# Mutating a nanobody against the ferric uptake regulation protein

The target was the ferric uptake regulation protein from Pseudomonadota: MPGVMAKKPTKRRSAADQDKIIVEALRGVGRPLSAYELIEEVRGKGVSAPPTVYRALQRLIEDGLAHRLESLNAFVACDHPHHHGKAVFAICDACGSVKEFDNPAAVKSLQAWAGKNDFSVRSMTMEIRGRCGDCTASHE

The starting nanobody, numbered sequentially rather than by an antibody scheme, was: QLQLVESGGGLVQAGGSMRLSCAASGSIVGQEMGWHRQAPGKQRELVAAIDAIRTLYDDSVKGRFTISRDNTKNTVYLQMNSLKVEDTAVYYCARGEYGDGMEYYWGQGTQVTVSS

In silico complex, binder last:
């Protein structure tokens, strides 16, 4: 059953197995990966087709185990999966490190603005870009 | 319903050039677009991909193939230069879609045959 022109996938691992392979690849590379970079990274690791990777990413994001970094159009594994979409990501432009942290005050402030302006929030993405302390300290 | 229609395939001599086109029925702005190929008896493999920020190429085609897009025509192109017999395959356009969910769509494919 090749994927020549058909919508049918090849034989596949369980969804749980697929999700594990994808999140481990994100963690193992140690930097954000685009969807196509991730597809290349997991080639030959039992993930048979690009649609499988896309659906695994969707499940991981919905479960809070991965995040899409909008400013980079790339994905990272979530360090704290129980924090469900309230995290802020600090991205170092020099070394590529990504730090996940909470900022409930920022979330509350944006929600207050939305309420006052009758704006229905569908999603909220919080990213800051700059240079981490390690890169700033080693500038010298 | 989203449709992807490839065109531009055919027969070409080794060393020649060919441009494939992929017309989408809807906007491609912000989407990940790609070309895959499947040679006889082989698995479908990624050839090239493009999004708003970057391109990605398989090592076997770097320097010979160029992916590009025209958002106003909702079309993605694959310029193939210095073609080799091993480039013979059915070429598929593909689209990865972001939003509230993630979906992946294929075109029907176009045959490229490189003769020696």
């Amino acid at each position: 059953m090749p994927g020549v022109m058909a919508k049918k996938p090849t034989k596949r691992r369980s969804a749980a197995d697929q999700d594990k392979i994808i999140v481990e690849a994100l963690r193992g590379v140690g930097r954000p990966l685009s969807a196509y970079e991730l597809i290349e990274e997991v080639r030959g690791k039992g993930v048979s087709a690009p649609p499988t990777v896309y659906r695994a990413l969707q499940r991981l994001i919905e479960d809070g185990l991965a995040h899409r970094l909008e400013s980079l159009n790339a994905f990272v594994a979530c360090d704290h999966p129980h924090h469900h979409g309230k995290a802020v990501f600090a991205i170092c432009d020099a070394c590529g490190s990504v730090k996940e942290f909470d900022n409930p005050a920022a979330v509350k402030s944006l929600q207050a603005w939305a309420g006052k302006n009758d704006f229905s929030v569908r999603s909220m993405t919080m990213e800051i870009r700059g240079r981490c302390g390690d890169c700033t300290a080693s500038h010298e | 319903q989203l449709q992807l229609v490839e065109s531009g395939g055919g027969l070409v001599q080794a060393g020649g050039s060919m441009r494939l086109s992929c017309a989408a029925s809807g906007s491609i702005v912000g989407q990940e677009m790609g070309w895959h190929r499947q040679a006889p008896g082989k698995q479908r493999e990624l050839v090239a991909a493009i999004d708003a920020i970057r391109t990605l190429y398989d090592d076997s085609v770097k320097g010979r193939f160029t992916i590009s897009r025209d958002n106003t025509k909702n079309t993605v192109y694959l310029q193939m230069n210095s073609l080799k017999v091993e480039d013979t395959a059915v070429y598929y356009c593909a689209r990865g879609e972001y939003g509230d969910g993630m979906e992946y769509y294929w075109g029907q494919g176009t045959q490229v045959t490189v003769s020696s």

All structures and effects on binding are a model's predictions, presumably sensible but never measured.

## G34I and E103W

Binder G34 in CDR1 only grazed target Y36, and E103 in CDR3 only grazed target Y54. The double mutant scored below the parent sequence and was dropped. It had no reliable pose, so contacts could not explain the loss, though either larger side chain may have lacked room.

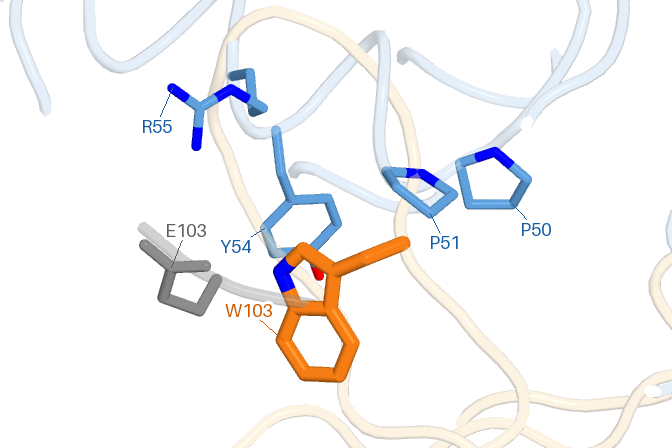
E103W laid onto the parent pose near target P50, P51, Y54 and R55, with the old side chain gray, the new one orange and target residues blue. Dashes in these pictures mark polar contacts in a single prediction; the text counts only contacts that most of the models share.

## G96L

G96 in CDR3 made slight contact with target Y54. Leucine was predicted to stabilize the complex greatly, and this mutant became the parent sequence. L96 packed against target A35, Y36 and I39, probably covering a hydrophobic helix surface that glycine could not. The pose also shifted: binder E32 traded its hydrogen bond to target Y54 for one to the Y36 backbone, and binder D58 lost its salt bridge to target R43.

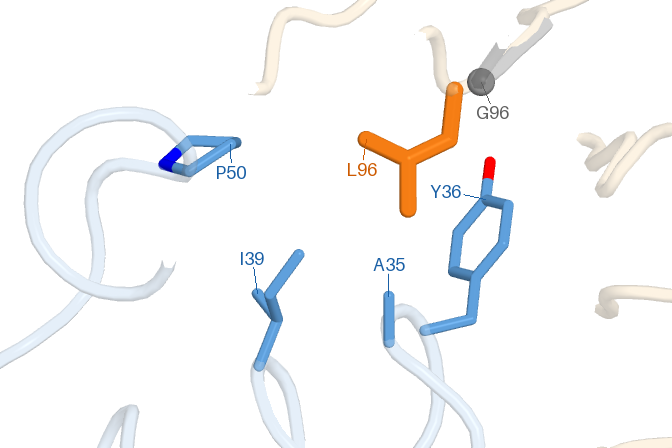
G96L beside target A35, Y36, I39 and P50, with the old binder laid onto the new pose.

## R54I and Y98D

R54 in CDR2 formed a salt bridge with target E37 and hydrogen-bonded to the L72 backbone, while Y98 in CDR3 lay against target A35 and R68. Replacing both brought a large predicted loss, and neither mutation was kept. No dependable pose emerged. Losing the charge pair, the aromatic packing or both may have been responsible.

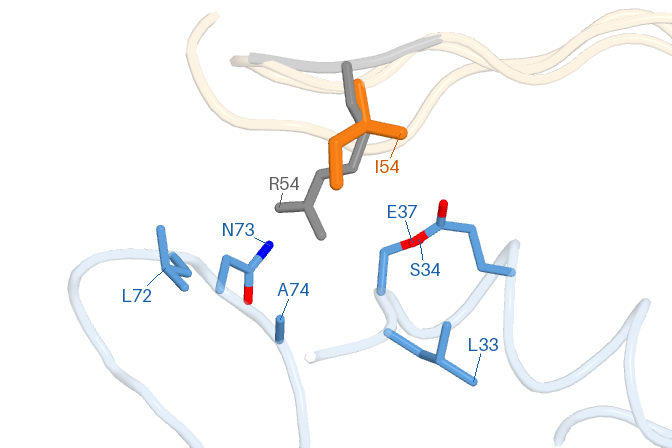
R54I laid onto the parent pose near target S34, E37 and L72.

## E32M and L96P

Binder E32 in CDR1 hydrogen-bonded to target S34 and the Y36 backbone, and binder L96 covered the adjoining hydrophobic patch. The calculation strongly disfavored this mutant and could not place it confidently. Methionine cannot replace a carboxylate's hydrogen bonds, and proline restricts the backbone, so either could have done the damage.

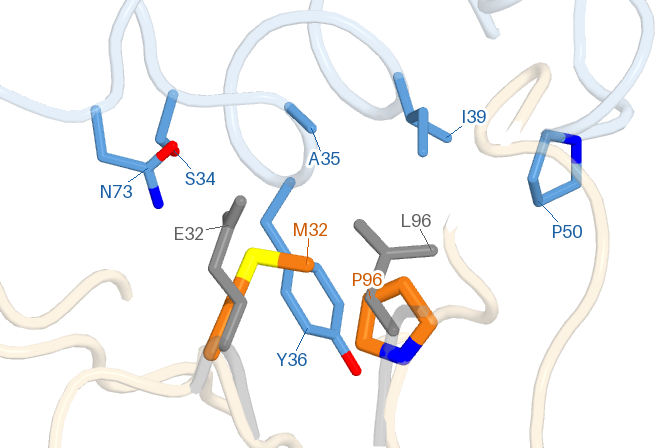
E32M and L96P laid onto the parent pose near target S34, A35, Y36 and I39.

## R54V and Y104M

Binder R54 paired with target E37, and Y104 in CDR3 rested on target Y36 and P50. Predicted affinity was far lower with valine and methionine, so the parent sequence stayed. The pose was uncertain, but a positive charge and an aromatic ring had again been removed together, leaving their likely costs inseparable.

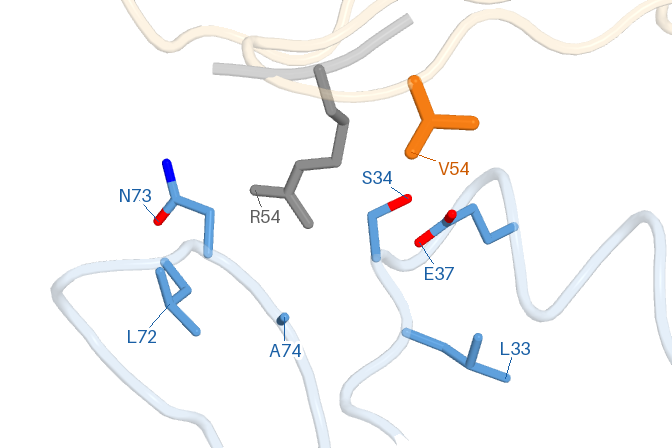
R54V near target S34, E37 and L72.

## D51T and G99D

D51 in CDR2 brushed target S34, and G99 in CDR3 brushed target Y54. Together the mutations gave a predicted gain, and both entered the parent sequence. T51 packed against target Y36 and E37, while D99 formed a salt bridge with target R68. Removing an acid near E37 and adding one near R68 both made electrostatic sense, though neither was tested alone.

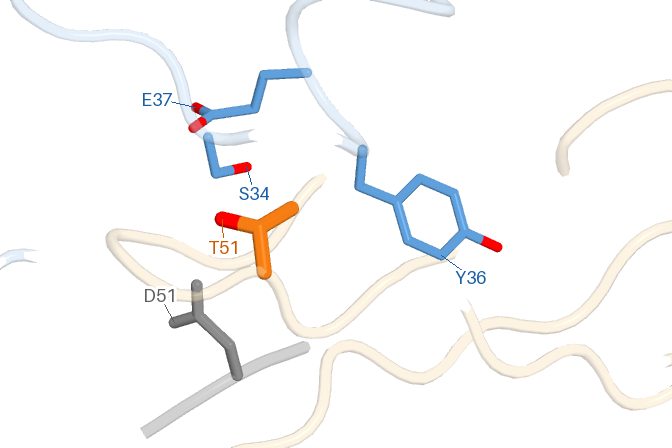
D51T beside target S34, Y36 and E37.

## Y104R

Binder Y104 lay against target Y36 and P50 and now hydrogen-bonded to E40. Arginine scored about level with it and was not adopted. R104 kept contact with target Y36 and formed a salt bridge with E40, but lost P50 and sat near the positive R43. These effects may have cancelled.

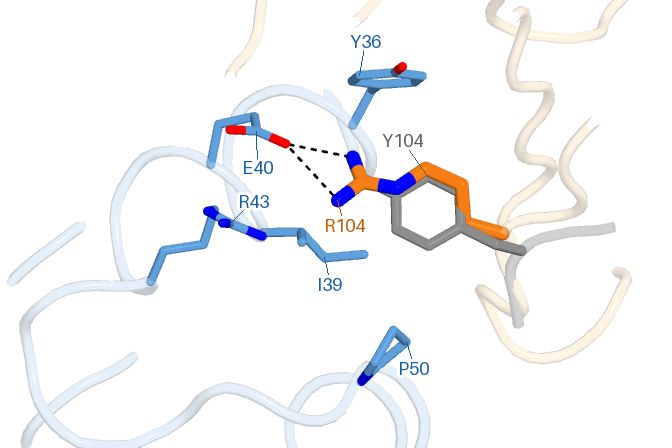
Y104R among target Y36, E40, R43 and P50.

## L96I

Binder L96 sat against target A35, Y36 and I39. Its isomer left predicted affinity essentially unchanged, and leucine stayed. I96 touched the same residues, suggesting that the patch accepted a medium aliphatic side chain with either branching pattern.

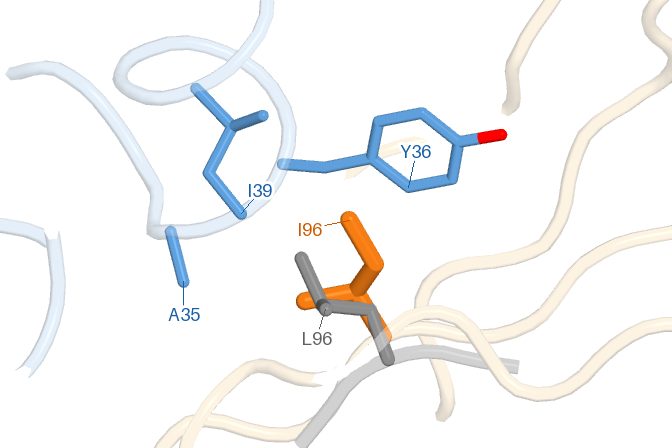
L96I against target A35, Y36 and I39.

## G30T and Y98I

G30 in CDR1 had no steady contact, whereas binder Y98 packed against target Y54, L57, R68 and F75. The calculation was indifferent to this mutant, which was set aside. T30 grazed target N73, and I98 lay against target A35. New packing elsewhere, including binder I53 on target L72, may have offset the missing ring.

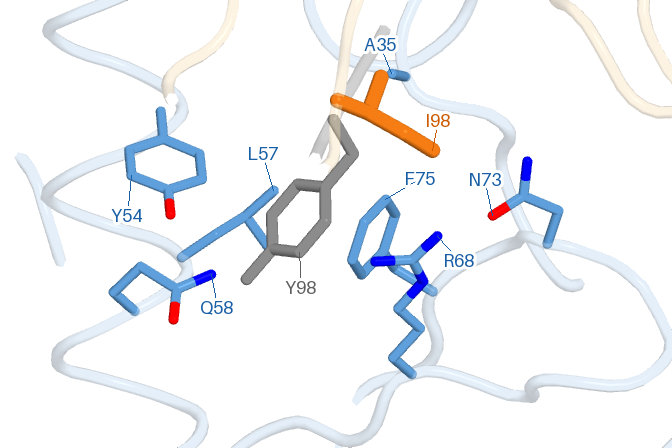
Y98I with target A35, Y54, L57, R68 and F75.

## T51K and L96W

Binder T51 touched target Y36 and E37, and binder L96 lay along the same helix. Enlarging both was predicted to destabilize the complex severely, and the parent sequence stood. Without a trustworthy pose, crowding by lysine or tryptophan was only a plausible guess.

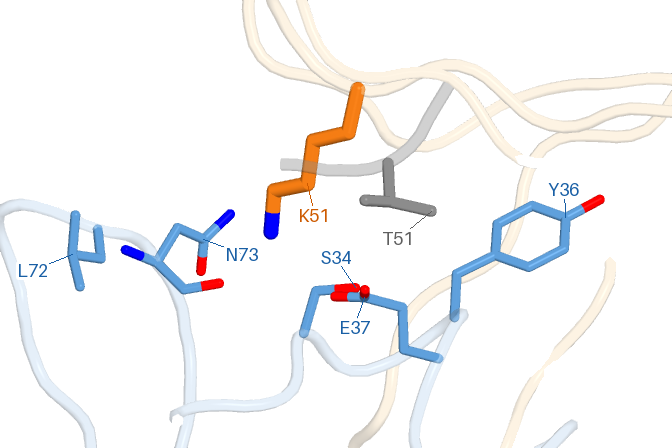
T51K laid onto the parent pose near target S34, Y36 and E37.

## E32V and Y98M

Binder E32 hydrogen-bonded to target S34 and the Y36 backbone, while binder Y98 covered the patch around target F75. This mutant scored far below the parent sequence and had no reliable pose. Because an earlier mutant had tolerated losing the Y98 ring, suspicion fell more on E32V, although it was not isolated.

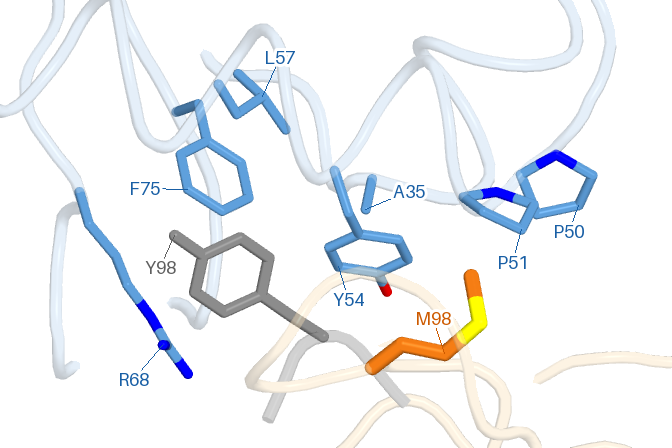
Y98M near target Y54, L57, R68 and F75.

## T51N and M102I

Binder T51 contacted target Y36 and E37, and M102 in CDR3 nestled among target A35, I39, V53 and Y54. A large predicted loss ruled out the pair. N51 hydrogen-bonded to target S34, while I102 retained only target Y54. Branched isoleucine probably lacked methionine's reach, though T51N may have contributed.

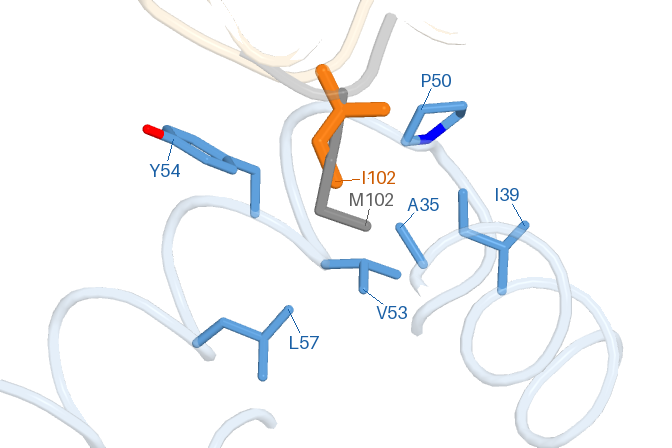
M102I among target A35, I39, V53 and Y54.

## E32D and M33A

Binder E32 bonded to target S34 and the Y36 backbone, while its CDR1 neighbor M33 scarcely reached Y36. Shortening both made no appreciable predicted difference, and the parent sequence was retained. D32 still lay against target Y36 but hydrogen-bonded to N73, perhaps an even exchange. A33 remained marginal.

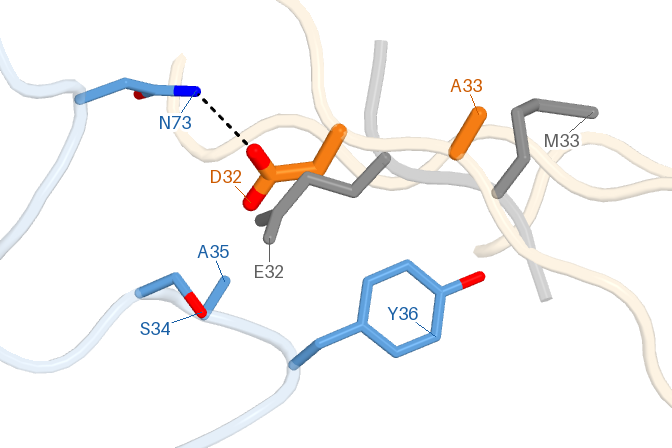
E32D and M33A near target S34, A35, Y36 and N73.

## R54K

Binder R54 paired with target E37 but also lay against the like-charged R31. Lysine scored about the same and was not carried forward. K54 packed against target E37 without a salt bridge, suggesting that this particular bond was dispensable, at least while the positive charge remained.

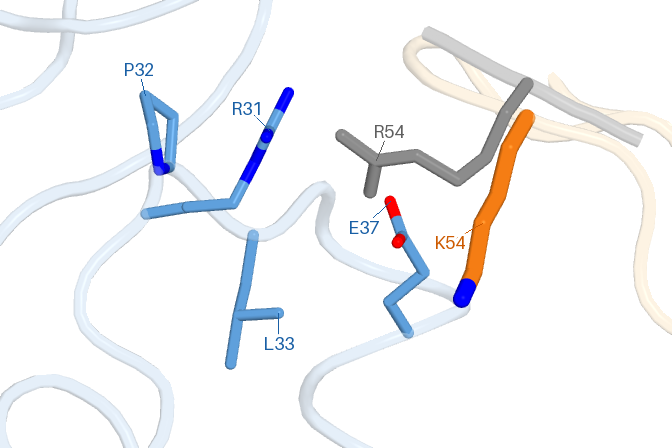
R54K beside target R31, P32, L33 and E37.

## E32D and I53M

Binder E32 bonded to target S34 and the Y36 backbone, and I53 in CDR2 touched target P32, L33, S34 and A74. The calculation favored this mutant, which became the parent sequence. D32 hydrogen-bonded to target S34 and the backbones of both A35 and Y36, at a helix start where exposed amides suit a carboxylate. M53 spanned target P32, L72 and A74. E32D had been neutral alongside M33A, so the gain may have come from methionine or from the combination.

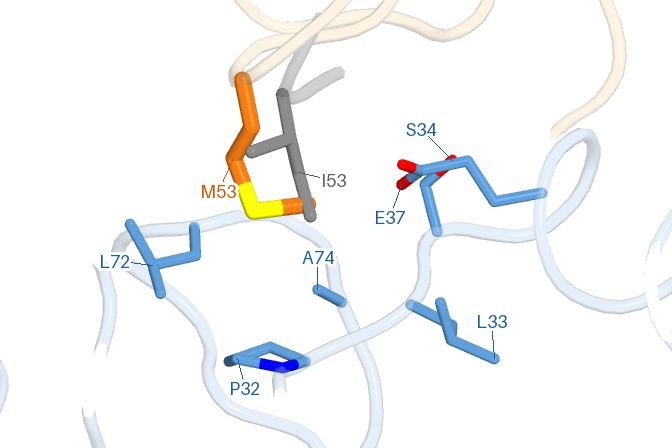
I53M among target P32, L33, S34, L72 and A74.

## G101V

G101 in CDR3 only skimmed target Y54. With valine, predicted affinity was much lower, so glycine stayed. V101 added no real contact, while binder D32 lost its bonds to target S34 and A35, and binder G30 lost one to target N73. Glycine may have permitted a loop shape that seated the rest of the nanobody.

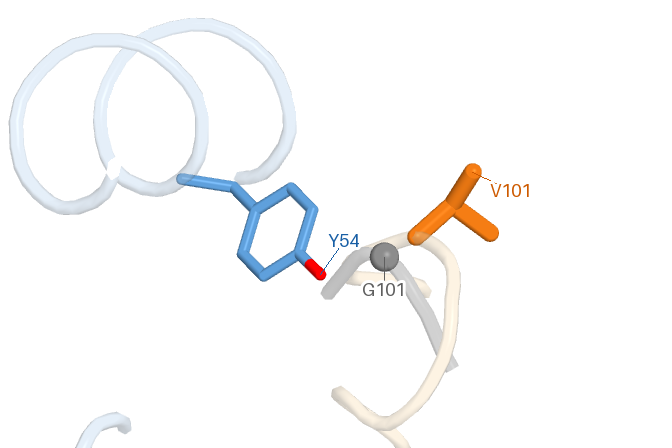
G101V beside target Y54.

## G101V and Y104F

Binder G101 lay at the edge of target Y54, and binder Y104 rested on target Y36 and P50. This combination scored far below the parent sequence. F104 preserved the ring's packing, but the same CDR1 hydrogen bonds disappeared as with G101V alone, so valine was probably enough to explain the loss.

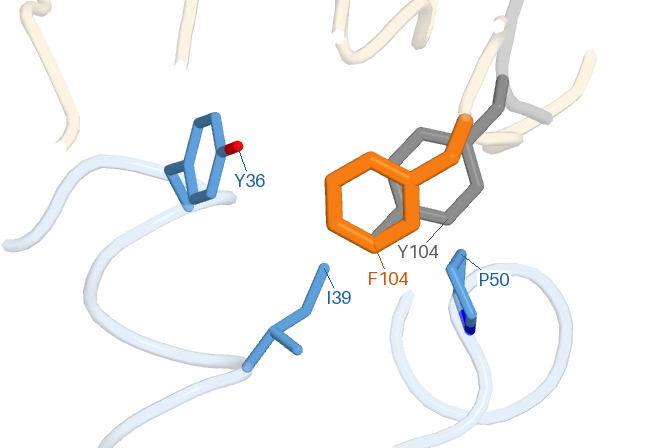
Y104F beside target Y36, I39 and P50.

## The design with E32D, D51T, I53M, G96L and G99D

The best design scored far above the starting nanobody: QLQLVESGGGLVQAGGSMRLSCAASGSIVGQDMGWHRQAPGKQRELVAAITAMRTLYDDSVKGRFTISRDNTKNTVYLQMNSLKVEDTAVYYCARLEYDDGMEYYWGQGTQVTVSS

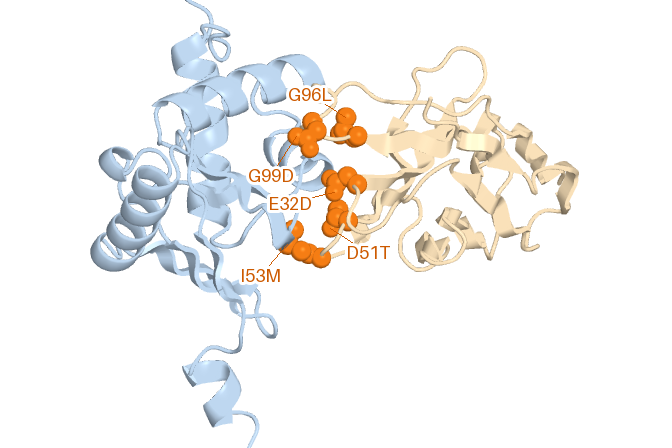
The final complex, with the target pale blue, the binder pale orange and side chains that differ from the start as orange spheres.

## What this target wants from a binder

Above all, the predictions favored covering the target helix at A35, Y36 and I39 with leucine or isoleucine at binder position 96. In the best design, long, flexible M102 and aromatic Y104 extended that packing toward target P50 and Y54. An acid at binder position 32 suited the start of the helix, with small, neutral T51 nearby.

Around this core, the favored design placed binder M53 against target P32, L72 and A74, a positive side chain at binder position 54 near target E37, and binder D99 opposite target R68. Binder positions 98 and 104 showed some tolerance, accepting isoleucine and arginine respectively.

The clearest thing to avoid was valine in place of binder G101, despite that glycine's slight contact. On the weaker evidence of double mutants, the predictions also disfavored hydrophobic residues at binder positions 32 and 54, proline or tryptophan at 96, lysine or asparagine at 51, isoleucine at 102, and added bulk at 34 and 103.